# Minibinder mutants against gluconokinase

Gluconokinase, the target: MAGQSIIIMGVSGCGKSSVGAAIANALGAKFIDGDDLHPRANIQKMASGQPLDDNDRAPWLERLNDAAYSLRHKNEVGLIVCSSLKRRYRDRLRQDNPEMLFLYMKGSFDVILERLKARAGHFMPTDLLKSQFEALEEPAANETDVVSIDIDGDFDEVVARGLAALRNAGVVSRR

Starting binder: STMSLDQFKALLKKIKMSESDSKILIEYFNYIKDPGTKRVDPRGMLKAMMAVLRARSGDGDIEVLFR

Computed backbone of the complex, before any changes:
């Protein structure tokens, strides 16, 4: 079995979807938006204006874990977007997926704020970004399946860093 | 059908959206509204509401709101 699952993680605004999609394309890998795997009940709860709690997240994380398991056993490479801000979420995702890698898109509050200001102008939800950093439990030293890249740079530079980091960790292009 | 700002504010109040998240969503409404009619597609506001709630909970990405 030579399949590989990669979780693209980081705070909101770090470029998980855009950079992740570019990396997946360069690798010939599947690209999976983790948001697409929420059970119907979670979608309905958010549509009613209510935030999710960890009881709501549990079946969602299970579906993401199953998707990663499927990639391995189908001999496929896939990138799964999931913020994965807390250690217990990362532990649930890696459970029974020993080959799984996390690509941590690391950026300071100021770097991400400046990027969002450049795109958003007056619509800049600073308090929302603060809550993301407050929730973030930085990957610990013993999380040896986490590869970190610095997102301070232009789009092409960050994509190149992500590709290099994954290739150095043993991810094989399917192109 | 489309939705006015007053209709959206009434919805936020009815579902008891927090004051801080309501402020964000009202700003987003004004960012995307049709300049002539001053109205939005309700599906766009539902998408925005879900994105804000997920980001507040530490799960989601607000990047989708800037397209």
């Amino acid at each position: 079995m030579a399949g590989q699952s990669i979780i693209i993680m980081g705070v909101s605004g770090c470029g998980k979807s855009s950079v992740g999609a570019a990396i997946a394309n360069a690798l010939g890998a599947k690209f999976i938006d983790g948001d697409d795997l929420h059970p119907r009940a979670n979608i309905q709860k958010m549509a009613s204006g209510q935030p999710l709690d960890d009881n709501d997240r549990a079946p969602w994380l299970e579906r993401l874990n199953d998707a990663a398991y499927s990639l391995r056993h189908k001999n496929e490479v896939g990138l799964i977007v999931c913020s994965s801000l807390k250690r217990r979420y990362r532990d649930r995702l890696r459970q029974d997926n020993p080959e799984m890698l996390f690509l941590y898109m690391k950026g300071s509050f100021d770097v991400i704020l400046e990027r969002l200001k450049a795109r958003a102008g007056h619509f800049m939800p600073t308090d929302l970004l603060k809550s993301q950093f407050e929730a973030l439990e930085e990957p610990a030293a013993n999380e040896t399946d986490v590869v970190s890249i610095d997102i301070d740079g232009d789009f092409d530079e960050v994509v190149a860093r992500g590709l290099a980091a994954l290739r150095n960790a043993g991810v094989v292009s399917r192109r | 059908s489309t939705m006015s700002l007053d209709q959206f504010k009434a919805l936020l109040k009815k579902i008891k959206m927090s004051e801080s998240d309501s402020k964000i969503l009202i700003e987003y409404f004004n960012y995307i509204k049709d300049p002539g009619t001053k109205r939005v597609d309700p599906r766009g506001m539902l998408k925005a509401m879900m994105a804000v709630l997920r980001a507040r909970s530490g799960d989601g990405d607000i990047e989708v709101l800037f397209r």

The binder's second and third helices lay against target Met46, Ala47, Phe123 and Leu128, and its tail ran past target Ser12, Arg57 and Arg119. All structures and outcomes here were model predictions, not experimental results.

Mutated positions belong to the binder, and the residues they touched belong to the target. Each mutant was built on the running best, and its mutations were dropped unless it took over that role.

## Arginine in place of Tyr28, valine in place of Arg56

Tyr28, in the second helix, had rested on Phe123. Arg56, in the third, had touched Leu128 and hydrogen-bonded to the Asp127 backbone. The predicted effect on binding was strongly negative. The mutant could not be placed reliably, and either lost side chain might have been responsible.

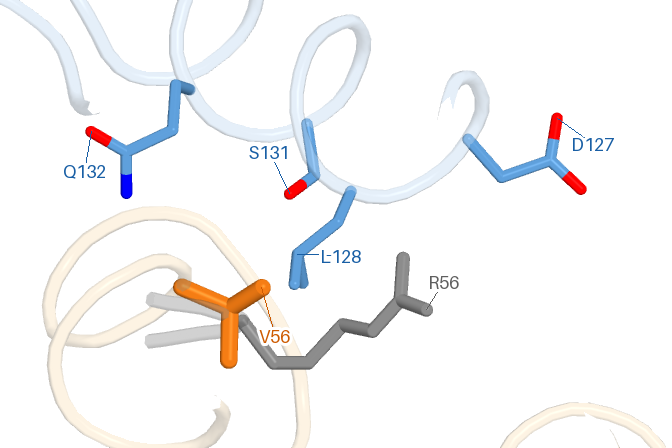
Valine in place of Arg56, overlaid on the earlier pose near Asp127 and Leu128, with the old side chain gray, the new orange and target residues blue. These views use one predicted model apiece and draw its polar contacts as dashes; the text follows the consensus of the predictions, so the two can differ.

## Methionine in place of Arg56, tyrosine in place of Glu63, methionine in place of Leu65

Arg56 had met Asp127 and Leu128. In the tail, Glu63 had formed a salt bridge with Arg119, and Leu65 had touched Phe123. Modelled with the target, this mutant seemed a far weaker binder. No dependable pose emerged, possibly because two charged anchors disappeared together.

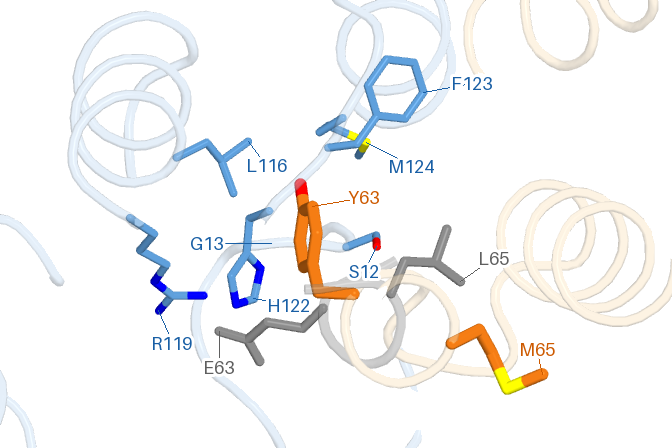
Tyrosine in place of Glu63 and methionine in place of Leu65, near target Arg119 and Phe123.

## Lysine in place of Gly60, tyrosine in place of Ile62

In the tail, Gly60 had grazed Ser12, Ser83 and Gln132. Ile62 had lain against Ser12 and Pro125, its backbone hydrogen-bonded to Ser12. After these mutations, the binder showed a large loss in predicted affinity. Its placement was uncertain, and the tail may have lacked room for the larger side chains.

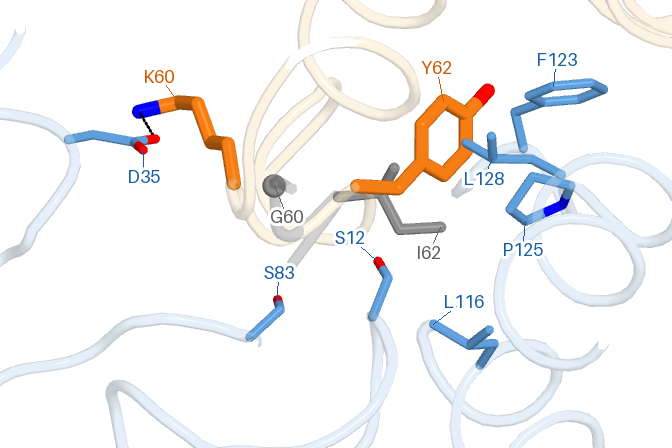
Lysine in place of Gly60 and tyrosine in place of Ile62, near target Ser12, Ser83 and Pro125.

## Alanine in place of Leu53, leucine in place of Ala55

In the third helix, Leu53 had covered Met46, Gly49, Gln50 and Pro51. Ala55 had touched Leu128, with a backbone hydrogen bond to Gln132. The computed effect on binding was positive, and this mutant became the running best.

Ala53 retained Met46 and Gly49, while Leu55 kept the alanine's contacts. Binder Tyr31, Met50 and Arg56 gained His122, Ala47 and Pro51 respectively, although binder Asp59 and Asp61 lost their salt bridges. Moving bulk along the helix may have seated it better, but neither mutation was tested alone.

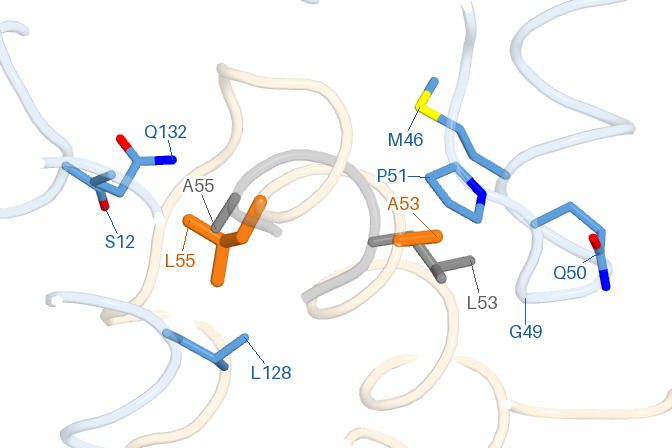
Alanine in place of Leu53 and leucine in place of Ala55, near target Met46, Gly49 and Leu128.

## Leucine in place of Ile15, tyrosine in place of Leu46, methionine in place of Arg54

Ile15, in the first helix, had brushed Ser48 and Gln50. In the third, Leu46 by now had no consistent partner, while Arg54 had touched Met46 and formed a salt bridge with Asp35. The modelled mutant appeared to bind more strongly and became the running best.

Leu15 settled against Ser48, Tyr46 found no lasting contact, and Met54 lay on Asp35 and Met46. Nonpolar packing may have compensated for the salt bridge, though no single mutation could be credited.

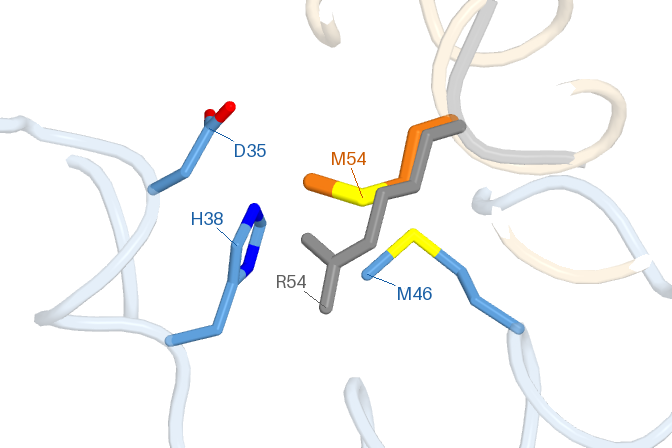
Methionine in place of Arg54, near target Asp35, His38 and Met46.

## Glutamate in place of Asp59

Asp59, early in the tail, had rested on Trp60, close to the like charge of Asp35. With glutamate, the binder gained predicted affinity, and the mutation was carried forward.

Glu59 had the same neighbours, while binder Glu63 regained Leu116 and binder Phe66 regained Arg119. The extra methylene perhaps let the tail settle better, but the local contacts did not explain the gain.

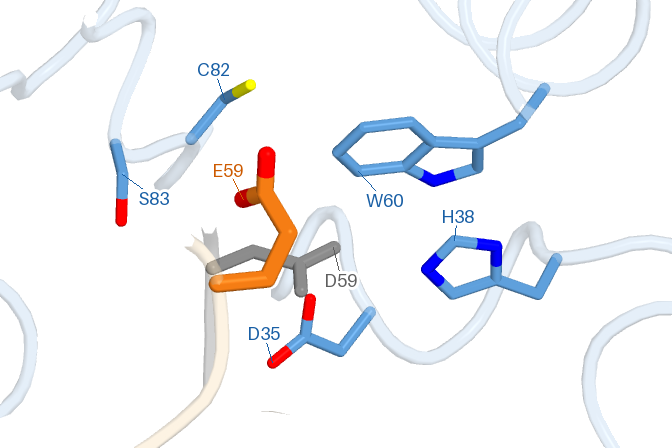
Glutamate in place of Asp59, near target Asp35, Trp60 and Ser83.

## Tyrosine in place of Ser57, aspartate in place of Glu59

Ser57, ending the third helix, had touched Leu52 and hydrogen-bonded to its backbone, with its own backbone bonded to Arg57. Glu59 had sat by Trp60 and Asp35. The expected effect on binding was strongly negative.

Tyr57 kept the Arg57 bond but exchanged Leu52 for Pro51, and binder Gly58 lost its backbone bond to Ser83. Asp59 formed a salt bridge with Arg57. Tyrosine may have crowded this corner, adding to the cost of restoring aspartate.

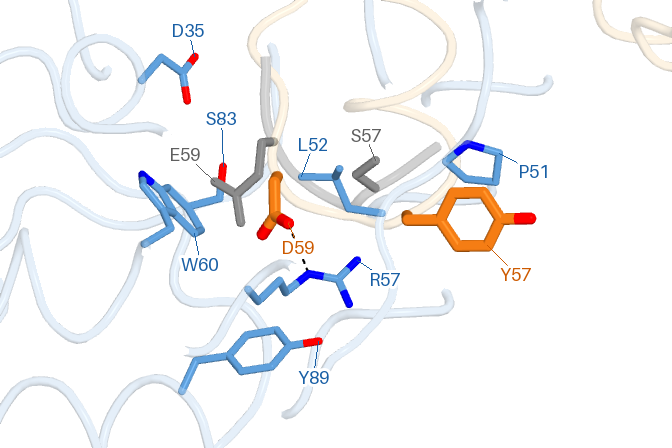
Tyrosine in place of Ser57 and aspartate in place of Glu59, near target Pro51, Leu52 and Arg57.

## Glutamate in place of Met50, valine in place of Met54, aspartate in place of Glu59

In the third helix, Met50 had covered Ile43, Met46 and Ala47, and Met54 had touched Asp35 and Met46. Glu59 had lain against Trp60. In the modelled complex, this mutant looked a much weaker binder.

Glu50 lost Ile43, Val54 lost Asp35, and Asp59 added a hydrogen bond to His38. Binder Arg56 lost its salt bridge with Asp127. A charge on a nonpolar patch and shorter side chains could all have contributed.

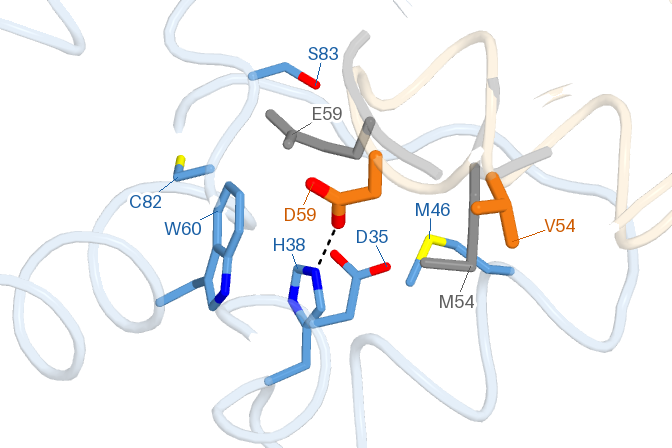
Valine in place of Met54 and aspartate in place of Glu59, near target Asp35, His38 and Met46.

## Asparagine in place of Arg56, leucine in place of Ile62

Arg56 had lain across Pro51 and Leu128, forming the Asp127 salt bridge. Ile62 had touched Ser12, Leu116 and Met124. After these mutations, predicted affinity fell far below the running best.

Asn56 scarcely reached the target, while Leu62 traded Met124 for Pro125 and Leu128. Losing arginine's reach and charge was a plausible cause, although binder Gly60 also lost its backbone bond to Ser12.

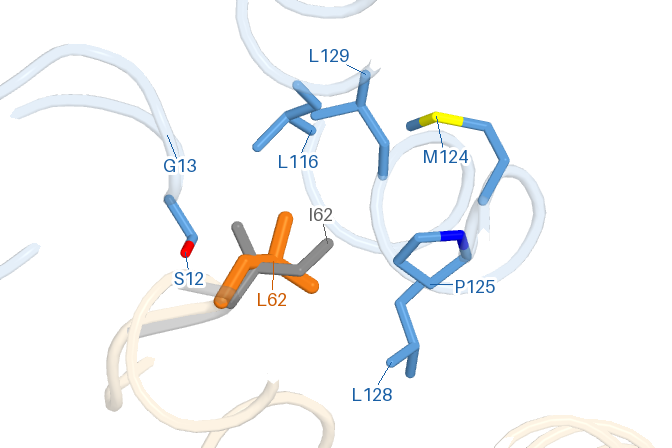
Leucine in place of Ile62, near target Ser12, Met124, Pro125 and Leu128.

## Proline in place of Arg56, tyrosine in place of Leu65, proline in place of Phe66

Arg56 had paired with Asp127. Near the tail's end, Leu65 had touched Phe123, and Phe66 had rested among Leu116, Arg119, Ala120 and Met124. The predicted effect on binding was sharply negative, with no trustworthy pose. Proline lacks a backbone NH and may have distorted the helix, while the tail lost a broad aromatic contact.

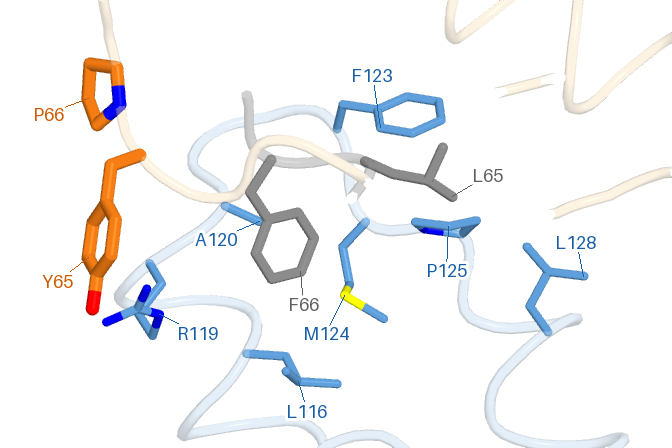
Tyrosine in place of Leu65 and proline in place of Phe66, overlaid on the earlier pose near target Leu116 and Phe123.

## Leucine in place of Met17, glutamate in place of Asp61

Met17, in the loop after the first helix, had touched Gly49. Asp61, in the tail, had only skimmed Ser12. Modelled with the target, this mutant seemed a stronger binder and became the running best.

Leu17 kept Gly49, and Glu61 hydrogen-bonded to Ser17. Binder Leu15 gained packing on Ser48 and a backbone bond to Gln50. Glutamate's longer reach, a better-seated loop, or both may have helped.

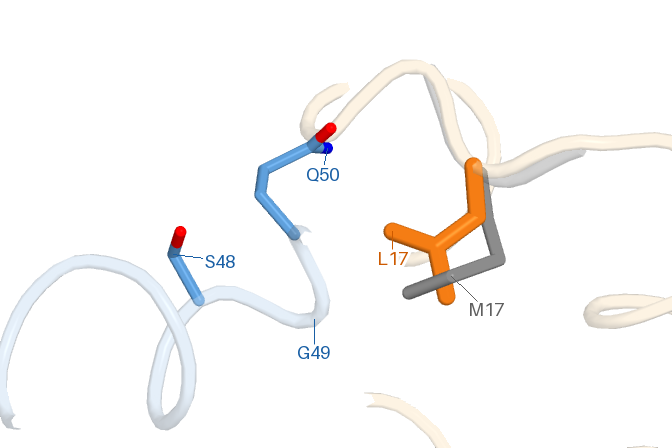
Leucine in place of Met17, near target Ser48, Gly49 and Gln50.

## Phenylalanine in place of Ile24

Ile24, in the second helix, had rested on Leu128. With phenylalanine, the binder lost predicted affinity.

The ring added Phe123 and Pro125, but binder Glu27 lost Phe123, binder Leu15 lost Ser48, and binder Glu59 lost a backbone bond to Gln132. Extra bulk probably nudged the binder away from its other contacts.

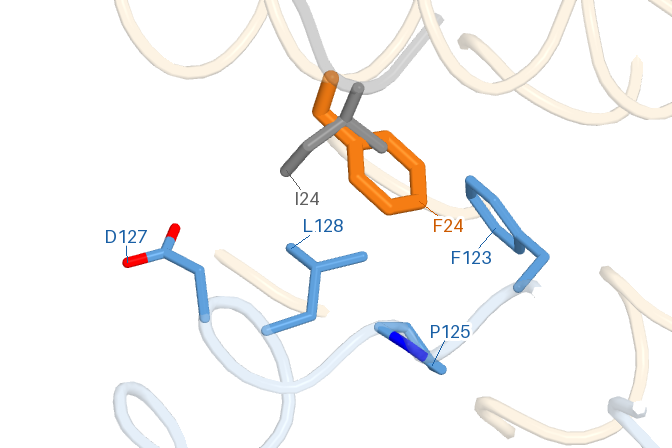
Phenylalanine in place of Ile24, near target Phe123, Pro125 and Leu128.

## Leucine in place of Gly60, glycine in place of Glu63

Gly60's backbone had hydrogen-bonded to Ser12. Glu63 had touched Leu116 and formed the Arg119 salt bridge. The computed effect on binding was strongly negative, and no convincing placement was found. As with lysine earlier, a side chain at position 60 may not have fitted, but the missing salt bridge could also have been responsible.

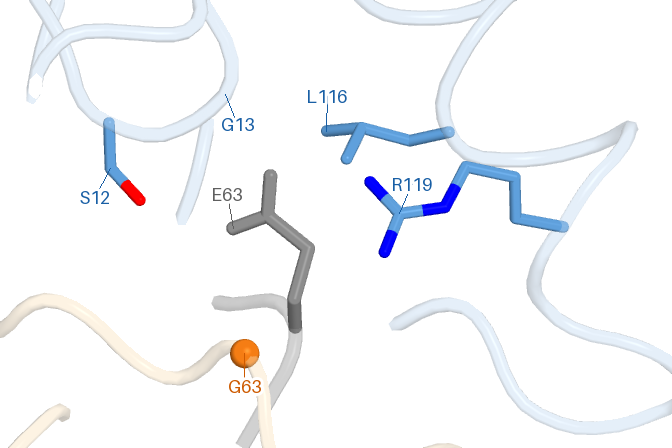
Glycine in place of Glu63, overlaid on the earlier pose near target Leu116 and Arg119.

## Histidine in place of Tyr28

Tyr28 had lain against Phe123. The modelled mutant appeared to be a weaker binder. His28 kept that partner, so the contacts alone gave no explanation. Its smaller, more polar ring may have suited phenylalanine less well.

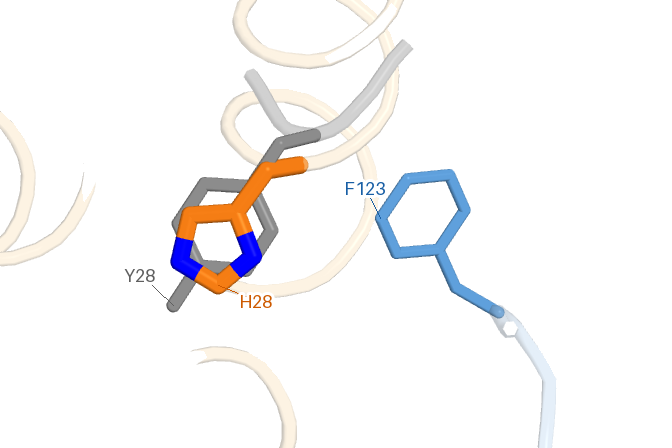
Histidine in place of Tyr28, beside target Phe123.

## Histidine in place of Glu61, arginine in place of Ile62

Glu61 had hydrogen-bonded to Ser17. Ile62 had nestled among Met124, Pro125 and Leu129, its backbone bonded to Ser12. After these mutations, the binder showed a steep drop in expected affinity.

His61 hydrogen-bonded to Asp35, and Arg62 formed salt bridges with Asp33 and Asp36. Binder Glu59 lost its hydrogen bonds to Ser83. The tail had apparently been rerouted, and the new pairings seemed a poor exchange for its nonpolar seat.

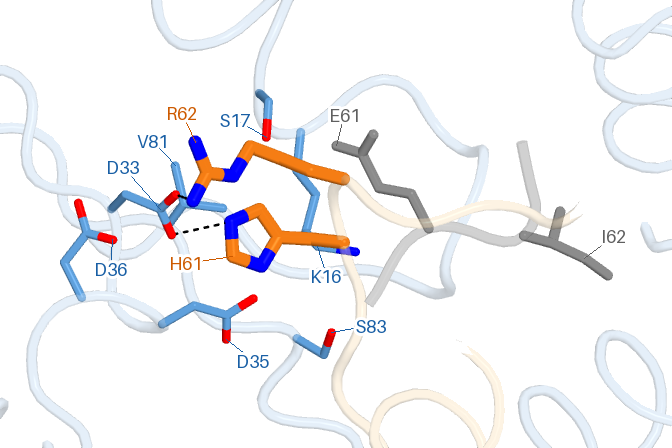
Histidine in place of Glu61 and arginine in place of Ile62 near target Asp33, Asp35 and Asp36, with the old binder overlaid on the new pose.

## Threonine in place of Leu15, tyrosine in place of Val52, tyrosine in place of Phe66

Leu15 had met Ser48 and Gln50, and Val52, in the third helix, had touched Leu128. Phe66 had occupied the patch around Leu116 and Met124. The predicted effect on binding was heavily negative.

Thr15 hardly reached Ser48, and Tyr52 kept Leu128. Tyr66 moved against Val19, Arg115 and Phe155, hydrogen-bonding to Arg115 and the Cys14 backbone. Its hydroxyl may have disfavored the old patch, although the other mutations clouded that inference.

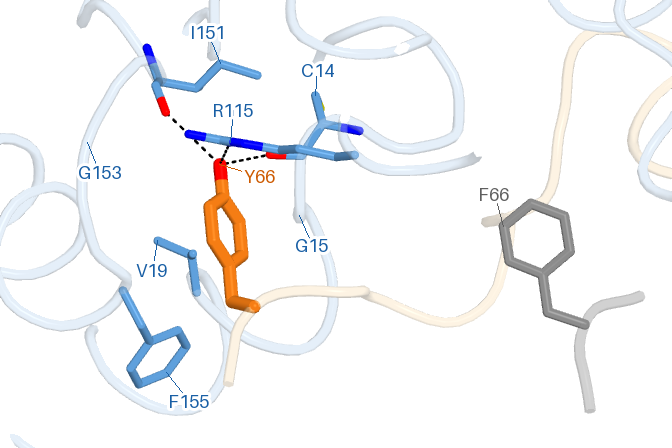
Tyrosine in place of Phe66 near target Val19, Arg115 and Phe155, with the old binder overlaid on the new pose.

## Serine in place of Leu55, leucine in place of Glu59

Leu55 had touched Leu128. Glu59 had rested on Trp60 and hydrogen-bonded to Ser83's side chain and backbone. Both had backbone bonds to Gln132. In the model, this mutant seemed a far weaker binder.

Ser55 kept its partners with less nonpolar surface. Leu59 touched His38, Met46 and Trp60 but made no hydrogen bonds, which probably cost more than escaping Asp35's repulsion gained.

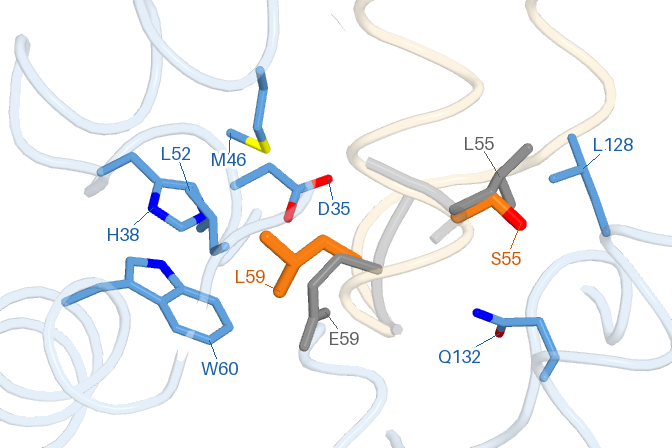
Serine in place of Leu55 and leucine in place of Glu59, near target His38, Trp60 and Leu128.

## The final design

The overall best was the mutant that introduced Leu17 and Glu61, and it also carried Leu15, Tyr46, Ala53, Met54, Leu55 and Glu59. It was predicted to bind far better than the starting design, with a confidently modelled interface.

Final binder: STMSLDQFKALLKKLKLSESDSKILIEYFNYIKDPGTKRVDPRGMYKAMMAVAMLRSGEGEIEVLFR

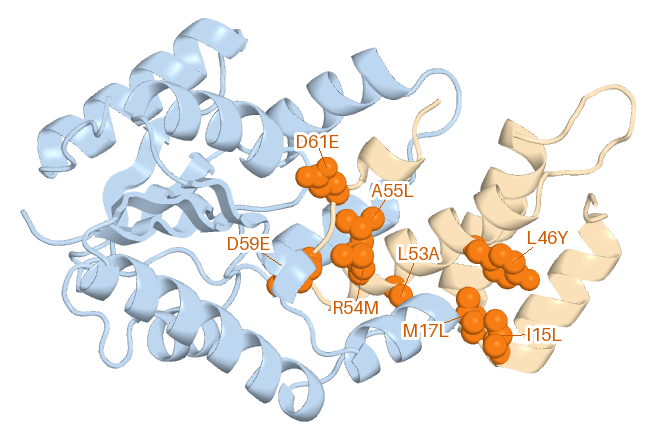
The final complex, with the target pale blue, the binder pale orange and side chains differing from the start as orange spheres.

## What the predictions favored

The predictions favored nonpolar cover on both sides of the site. Binder Met50, Ala53 and Met54 met target Met46, with binder Leu15 and Leu17 against target Ser48 and Gly49. Binder Ile24, Val52 and Leu55 surrounded target Leu128, while binder Tyr28, Tyr31 and Leu65 lay on target Phe123. Binder Ile62 and Phe66 supplied nonpolar bulk around target Met124.

Long charged side chains were favored at the polar contacts: binder Arg56 for target Asp127, and binder glutamates at 59, 61 and 63 for target Ser83, Ser17 and Arg119. Small binder residues, Ser57 and Gly60, accompanied close hydrogen bonds to target Leu52, Arg57 and Ser12.

Single mutations argued against phenylalanine at binder position 24, histidine at 28 and aspartate at 59. Combined mutations argued less directly against replacing Arg56 or Glu63, enlarging 57 or 60, and putting charge at 50 or 62. New salt bridges or extra contacts did not ensure better predicted binding when established ones were lost.